# Reading a minibinder's interface with an NLP/P60 family protein

The binder covers a surface of helices, strands and loops on an NLP/P60 family protein from Paenibacillus mucilaginosus, where hydrophobic and charged side chains lie close together. All structures and binding outcomes here are computed predictions, not assay results.

Target sequence: MNKLLKASAMALSLMVTTISVGTAMPSRTEAAISSTTGSRIVTTAKSYIGDVDYRFGTRDASRLIFDCSSFTQFILKKHGISVPWSSREQAKEGNWISKSKLRAGDLVFFSVGTPGRIDHVGIYVGNGKFISNTRSAGVVITSMTSGYWEDRYITGRRL

Starting binder: SIDKYKNKYEYFKELSSQEEPDYQELIDMAKEILQDMKDSGTLDEEAIKEIKRRFNRAEEILKQ

Predicted complex (target, then binder):
């Protein structure tokens, strides 16, 4: 085994190095937002239902015109959280969260056309539903466990 | 309908091909995809073989 092994997070139980001088081996897991902050993010996003227009490639907070990812960026910024504009870059932020462990405020990512290509992002609100800005309906709460989005889910992120 | 695992699998393949992927995330994603296939009763032997290969490679690298 190469002595340069870089074990992530927890050293695996079979690491031959027995020096455990309370070694806080650096964990690359970033601190996650609290469940309270996650709920507040959802409340803020819901307050924009009916107030936002959709335009691809747009981030206009003065007119409330956004695409899907600039809307998430706008909402998160109100809670002191900075993320990149594009949905594909947002999918690299925070910690990966399995679909079964999503909670309010987590980001959820979907394909639209090409399988595996992230083309849409929203904010998980609970009970298999998420809120996002859409071309067809503006800001809307939609199921991710049935209908159009069910088979398009790709990944989740807790910031 | 489109298989539930396909979007996750295609994304997983893309991530696993990056120069410096997050190997712990790949391991966790592989487990989720395999569980989805089991839950749906899907038997896609080639996808299962490929997911396991990439899973095993990620585990080996993390142990090095």
């Amino acid at each position: 085994m190469n002595k340069l092994l870089k074990a992530s997070a927890m050293a695996l139980s079979l690491m031959v190095t027995t020096i455990s001088v309370g070694t806080a081996m650096p964990s690359r897991t970033e601190a996650a937002i609290s469940s309270t902050t996650g709920s507040r993010i959802v409340t803020t996003a819901k307050s924009y239902i009916g107030d936002v227009d959709y335009r691809f490639g747009t981030r206009d907070a003065s007119r409330l015109i956004f695409d899907c990812s600039s809307f998430t960026q706008f909402i998160l910024k109100k809670h002191g959280i900075s993320v990149p504009w594009s949905s594909r870059e947002q999918a690299k932020e925070g910690n990966w969260i399995s679909k079964s462990k999503l909670r309010a405020g987590d980001l959820v990512f979907f394909s639209v056309g090409t399988p595996g290509r992230i083309d849409h992002v929203g904010i998980y609100v609970g009970n298999g539903k998420f809120i996002s800005n859409t071309r067809s309906a503006g800001v809307v709460i939609t199921s991710m466990t049935s209908g159009y989005w069910e088979d398009r889910y790709i990944t989740g992120r807790r910031l | 309908s489109i298989d539930k695992y396909k979007n996750k699998y295609e994304y997983f393949k893309e991530l696993s091909s990056q120069e410096e992927p997050d190997y712990q995330e790949l391991i966790d994603m592989a487990k989720e995809i395999l569980q989805d296939m089991k839950d749906s009763g899907t038997l896609d032997e080639e996808a299962i073989k490929e997911i396991k290969r990439r899973f095993n490679r990620a585990e080996e690298i993390l142990k090095q």

The binder has 64 residues and three helices. Initially, its first helix lies against target P115, G116 and I154, and its second against target W96. Each round modifies the running best, and substitutions are always in the binder.

## Round 1: M to F at position 29

What would you expect this substitution to do to binding strength, if anything?

Result: Probably nothing, by prediction. Methionine and phenylalanine both rest against target W96 from the second helix, so either hydrophobic side chain seems adequate. Methionine stays.

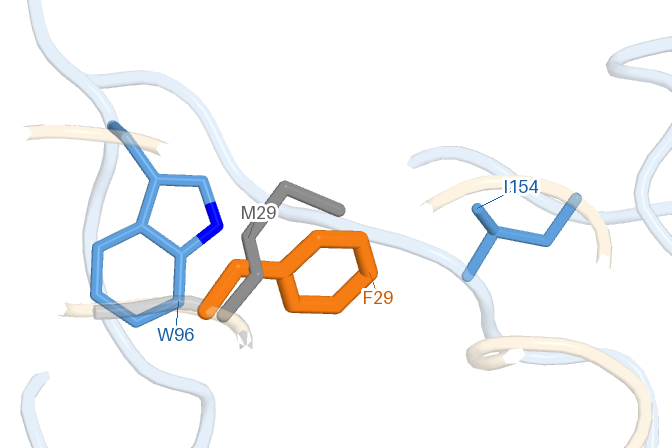
M to F at position 29 near target W96 and I154, with the old side chain gray, the new orange and target residues blue. Each close-up shows one of several predicted models, with close polar atoms joined by dashes; a bond that most other predictions lack is treated as absent in the text.

## Round 2: D to G at position 28

Does this substitution improve binding, or is it a liability?

Result: It improves predicted binding and is carried forward. The second-helix aspartate presses against target W96, which glycine only grazes. The binder repositions, its D22 pairing with target R157 and its E25 hydrogen-bonding to target T155. Removing a charge beside the aromatic ring may allow a better fit.

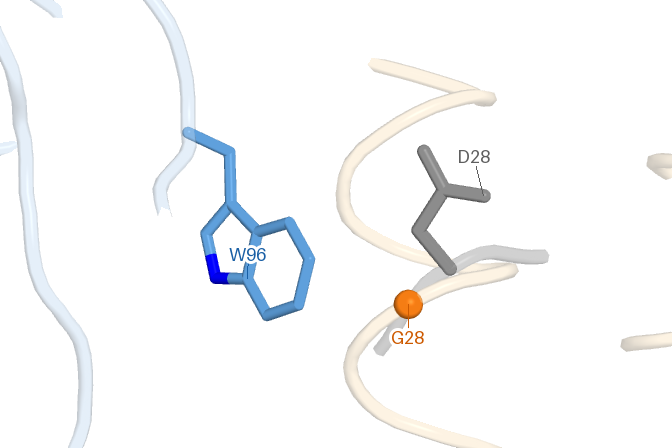
D to G at position 28, with target W96.

## Round 3: E to D at position 25, I to V at 27, K to A at 63

What would you expect if these substitutions were applied?

Result: Expect stronger binding; all three are carried forward. In the second helix, the shorter D25 keeps the contact with target W96 and the salt bridge to R157, but loses the hydrogen bond to T155. Binder positions 27 and 63 have no lasting target contact before or after. The contacts leave the gain unexplained.

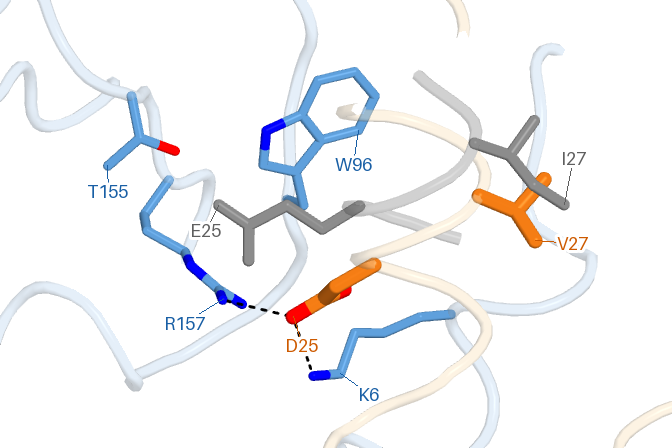
E to D at position 25 and I to V at 27, with target K6, W96, T155 and R157.

## Round 4: K to S at position 6, K to M at 8, E to Y at 10

Is this variant a stronger binder than the running best?

Result: No, it is predicted to be far weaker. In the first helix, S6 loses a faint contact with target P115, while M8 still meets target Y153 and I154, and Y10 still meets P115. The binder moves, rearranging the hydrogen bonds of its N7. No single substitution can be blamed.

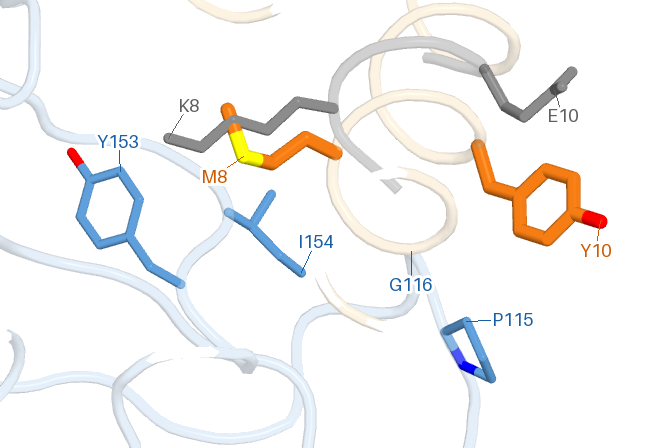
K to M at position 8 and E to Y at 10, with target P115, G116, Y153 and I154, the old binder overlaid on the new pose.

## Round 5: K to A at position 4, R to I at 54

Rate this pair: helps, hurts, or neutral?

Result: Helps, by prediction, and both are carried forward. First-helix K4 forms salt bridges with target E150 and D151; alanine merely brushes D151. Position 54, in the third helix, stays off the interface. Binder N7 trades a backbone hydrogen bond at target D151 for bonds at R152 and Y153, and binder V27 reaches target M25. This reseating may outweigh the lost charge pairing.

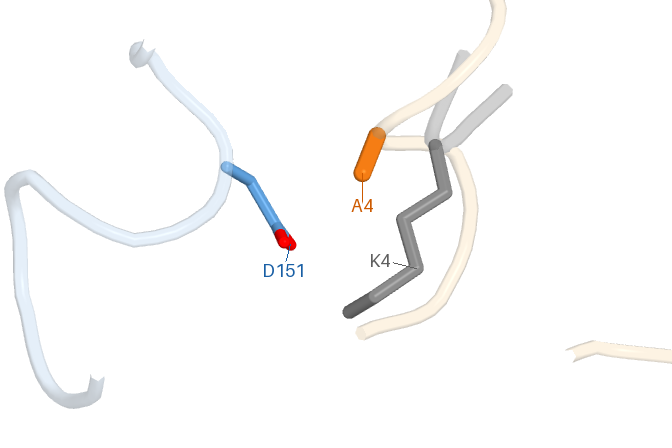
K to A at position 4, with target D151, the old binder overlaid on the new pose.

## Round 6: E to S at position 14, S to K at 17, Q to E at 18

What would you expect these substitutions to do to binding strength?

Result: Probably nothing, by prediction, so none is kept. In the first helix, S14 loses a marginal contact with target G116, and position 17 stays uninvolved. Loop residue E18 forms a salt bridge with target K92, but contacts with target G22 and M25 disappear, perhaps offsetting it.

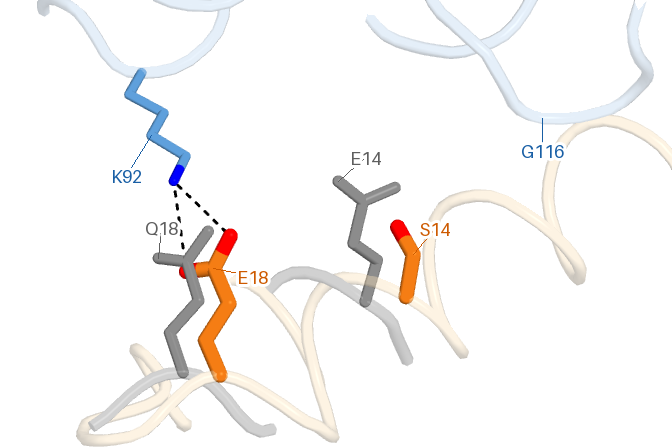
Q to E at position 18 and E to S at 14, with target K92 and G116.

## Round 7: D to N at position 3, S to K at 17

Does this pair improve binding, or is it a liability?

Result: Neither; it is predicted to be neutral and is dropped. Neither position holds the target before or after, which may be why making them more positive matters little.

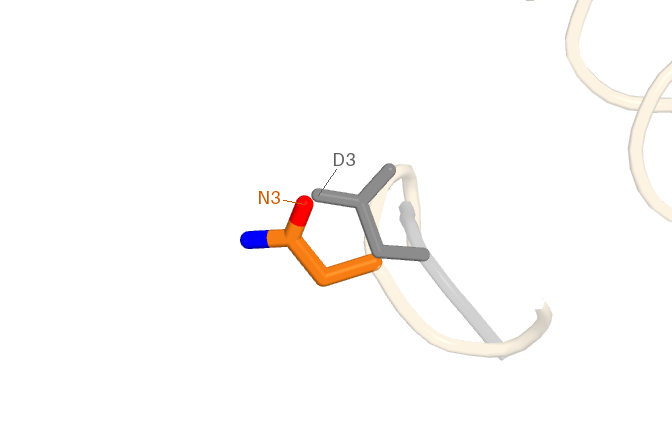
D to N at position 3, with no target residue close enough to draw.

## Round 8: D to N at position 3, Y to W at 5

What would you expect from applying these substitutions?

Result: Expect roughly unchanged binding; neither is kept. N3, in the opening loop, just reaches target D151. First-helix W5, like the tyrosine, finds no stable partner, so its larger ring apparently goes unused.

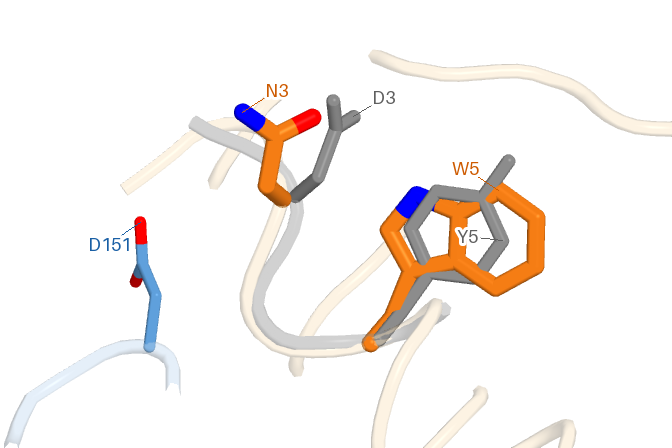
D to N at position 3 and Y to W at 5, with target D151, the old binder overlaid on the new pose.

## Round 9: K to P at position 8

Is this variant a stronger binder than the running best?

Result: No, it is predicted to be far weaker and is discarded. Lysine lies against target Y153 and I154; with proline, the binder cannot be placed reliably. Proline lacks both lysine's reach and a backbone amide hydrogen, so it probably disturbs the first helix as well as the contact.

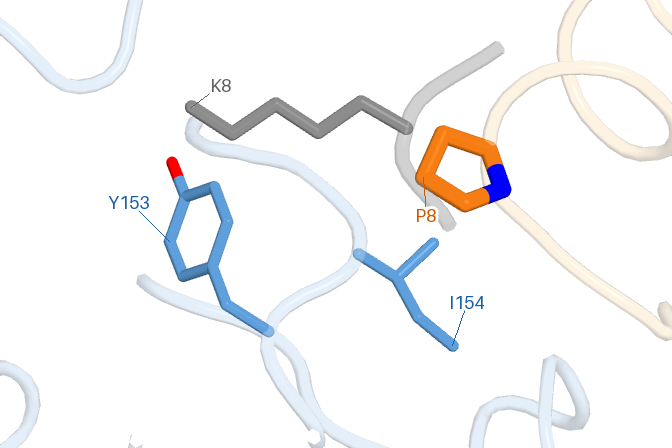
K to P at position 8, with target Y153 and I154.

## Round 10: E to L at position 10, Q to E at 18

Rate this pair: helps, hurts, or neutral?

Result: Neutral in the prediction, and not kept. Leucine rests on target P115 as glutamate does, suggesting that this contact needs no charge. Binder E18 and E14 pair with target K92 and R88, respectively, while contacts with target G22 and M25 lapse.

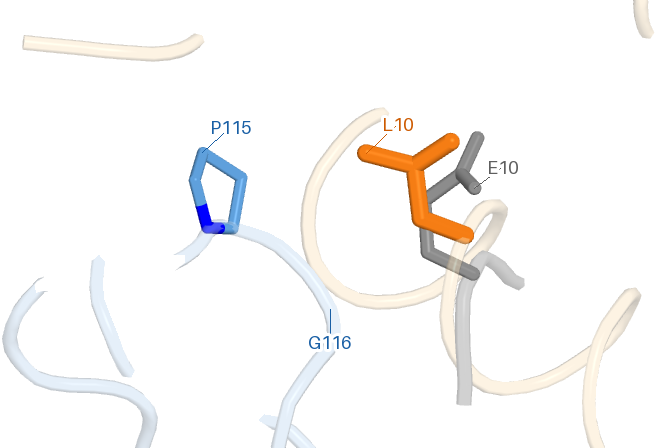
E to L at position 10, with target P115 and G116.

## Round 11: D to N at position 3, E to L at 10

What would you expect these substitutions to do to binding strength?

Result: Probably nothing, by prediction, so the running best stands. Binder N3 stays clear of the target, and L10 preserves the contact with target P115. Binder K31 exchanges target G22 for I19 and T23, apparently an even trade.

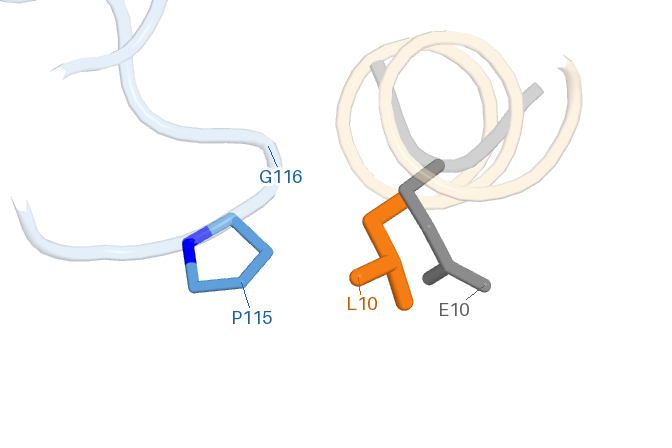
E to L at position 10, with target P115 and G116.

## Round 12: Q to E at position 18, F to L at 55

Does this pair improve binding, or is it a liability?

Result: Neither; predicted binding is similar, and the pair is dropped. Binder E18 again pairs with target K92. Third-helix F55 covers target T18, V21 and G22, whereas the smaller leucine makes no lasting contact. The ring therefore seems dispensable here.

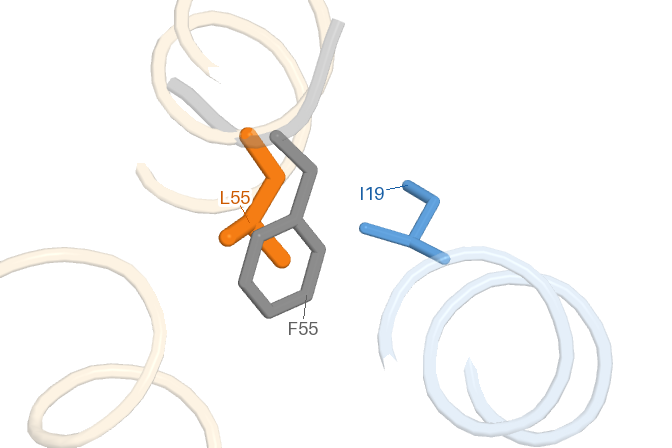
F to L at position 55, with target I19, the old binder overlaid on the new pose.

## Round 13: D to N at position 3, K to P at 8, E to L at 10

What would you expect if these substitutions were applied?

Result: Expect far weaker binding, with no dependable placement on the target. The other two substitutions are neutral together in round 11, which implicates proline, again replacing the lysine that meets target Y153 and I154.

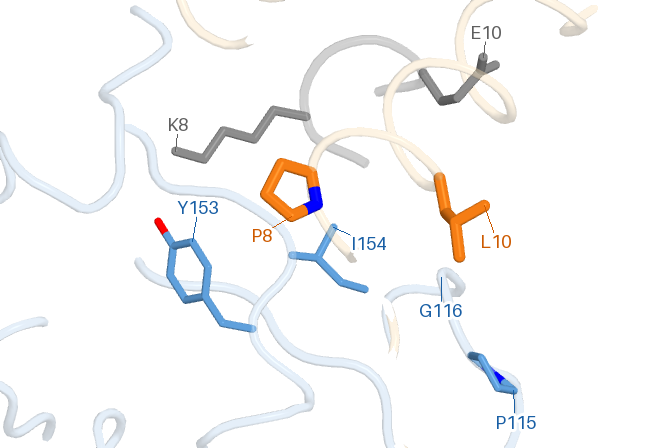
K to P at position 8 and E to L at 10, with target P115, G116, Y153 and I154.

## Round 14: D to H at position 25, L to P at 43, N to F at 56

Is this variant a stronger binder than the running best?

Result: No, it is predicted to be weaker. H25 still touches target W96, but replaces the salt bridge to R157 with hydrogen bonds to R157 and T155. In a binder loop, P43 loses leucine's hydrophobic contacts with target A11, L12 and M15. Third-helix F56 loses a faint contact with target V21. Any of these changes could contribute.

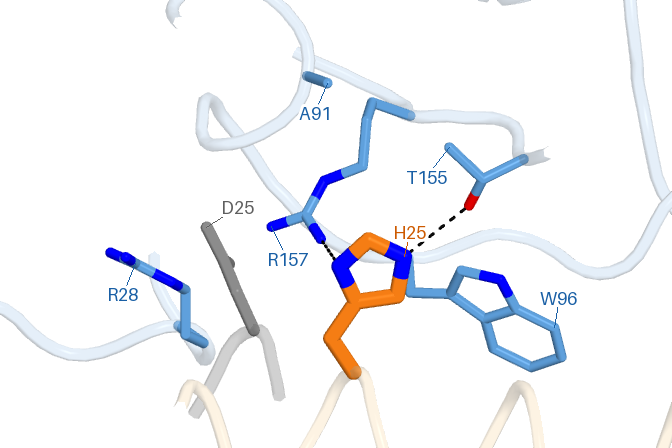
D to H at position 25, with target R28, A91, W96, T155 and R157.

## Round 15: K to R at position 8, Q to P at 24, E to F at 32

Rate this combination: helps, hurts, or neutral?

Result: Hurts badly, by prediction. R8 keeps target I154 but hydrogen-bonds to the Y153 backbone instead of nestling against that residue. P24 loses target R28 and may strain the second helix. F32 still meets target W96, but cannot supply glutamate's hydrogen bond to the K99 backbone. Their individual effects remain unresolved.

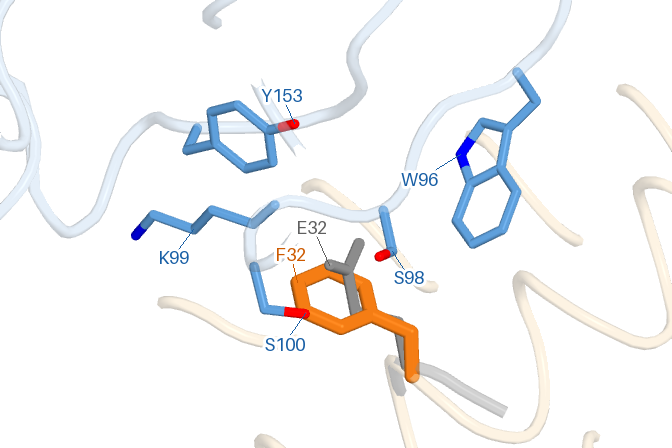
E to F at position 32, with target W96, S98, K99, S100 and Y153.

## Round 16: Q to E at position 18

What would you expect this substitution alone to do to binding strength?

Result: Probably nothing, by prediction, so glutamine stays. A glancing contact with target K92 becomes a salt bridge, but the binder moves off target G22 and M25. Water also competes for surface charges, which may limit the reward.

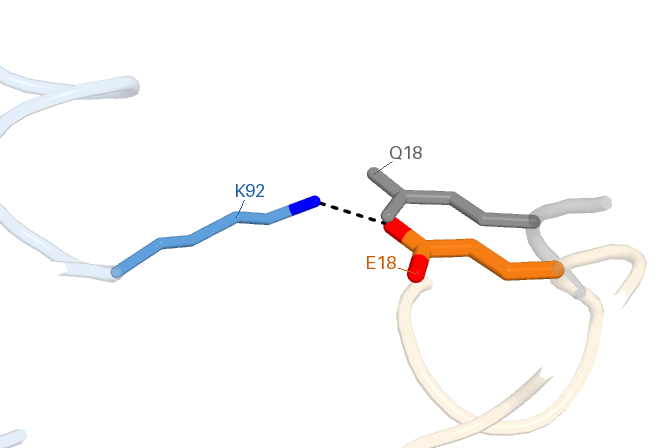
Q to E at position 18, with target K92.

## Round 17: D to N at position 3

Does this substitution alone improve binding, or is it a liability?

Result: Neither; it is predicted to be neutral, and aspartate stays. Asparagine only skims target D151, so this loop position appears too peripheral for its charge to matter.

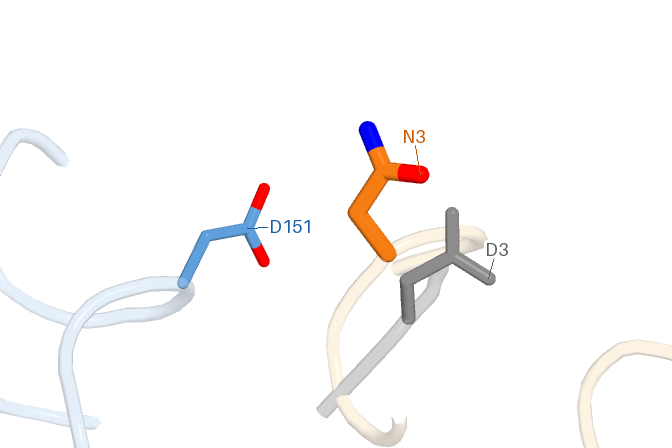
D to N at position 3, with target D151.

## Round 18: Q to L at position 24

What would you expect from applying this substitution?

Result: Expect roughly unchanged binding; glutamine stays. Leucine keeps the second helix's contact with target R28 and adds P26, but the extra hydrophobic contact seems to contribute little.

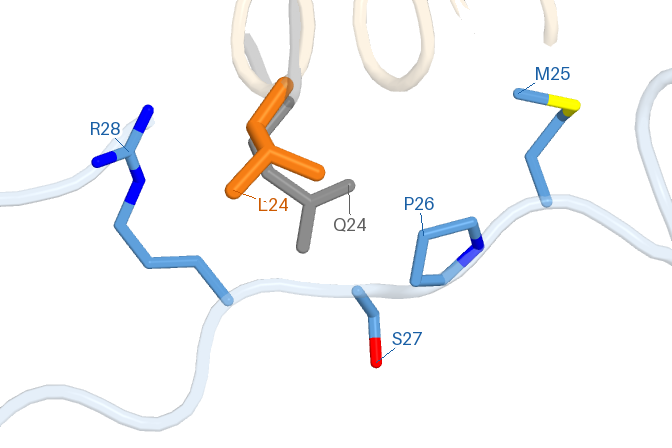
Q to L at position 24, with target M25, P26, S27 and R28.

## Round 19: Y to S at position 11, F to H at 55

Is this variant a stronger binder than the running best?

Result: No, it is predicted to be far weaker, with no trustworthy bound arrangement. First-helix Y11 spans target G116, I118, I154 and T155, a patch that serine is too small to cover. Since position 55 tolerates leucine, losing tyrosine is the likelier cause, although the more polar histidine may contribute.

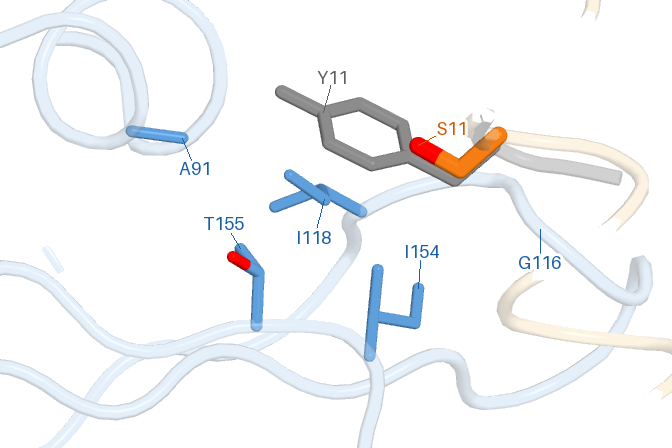
Y to S at position 11, with target A91, G116, I118, I154 and T155, the variant overlaid on the earlier design's pose.

## The overall best design

The round 5 design, which carries the substitutions from rounds 2, 3 and 5, is predicted to bind far better than the start, with a confidently modelled interface.

Final binder: SIDAYKNKYEYFKELSSQEEPDYQDLVGMAKEILQDMKDSGTLDEEAIKEIKRIFNRAEEILAQ

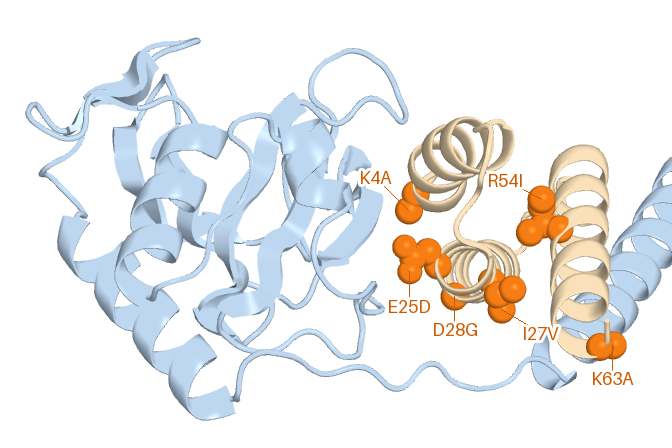
The final complex, with the target pale blue, the binder pale orange and side chains that differ from the start as orange spheres.

## What this target wants from a binder

The predictions favor a first helix with N7 hydrogen-bonding to target S111 and the backbone of G116, R152 and Y153, a long K8 against target Y153 and I154, and an aromatic Y11 over target I118 and I154. Binder position 10 accepts glutamate or leucine against target P115.

Around target W96, they favor glycine over aspartate at binder position 28 and accept methionine or phenylalanine at 29. The best design also has an acid at 25 for target R157, glutamate at 32 for the target's K99 backbone, and hydrophobic L34, M37, L43 and I48 along the target helix from A11 to I19.

The clearest thing to avoid is proline at binder position 8. Serine at 11 and proline at 24 or 43 are also suspect, though seen only in combinations. Extra salt bridges do not necessarily help: pairing with target K92 brings no predicted gain, and the best design does without those from binder position 4.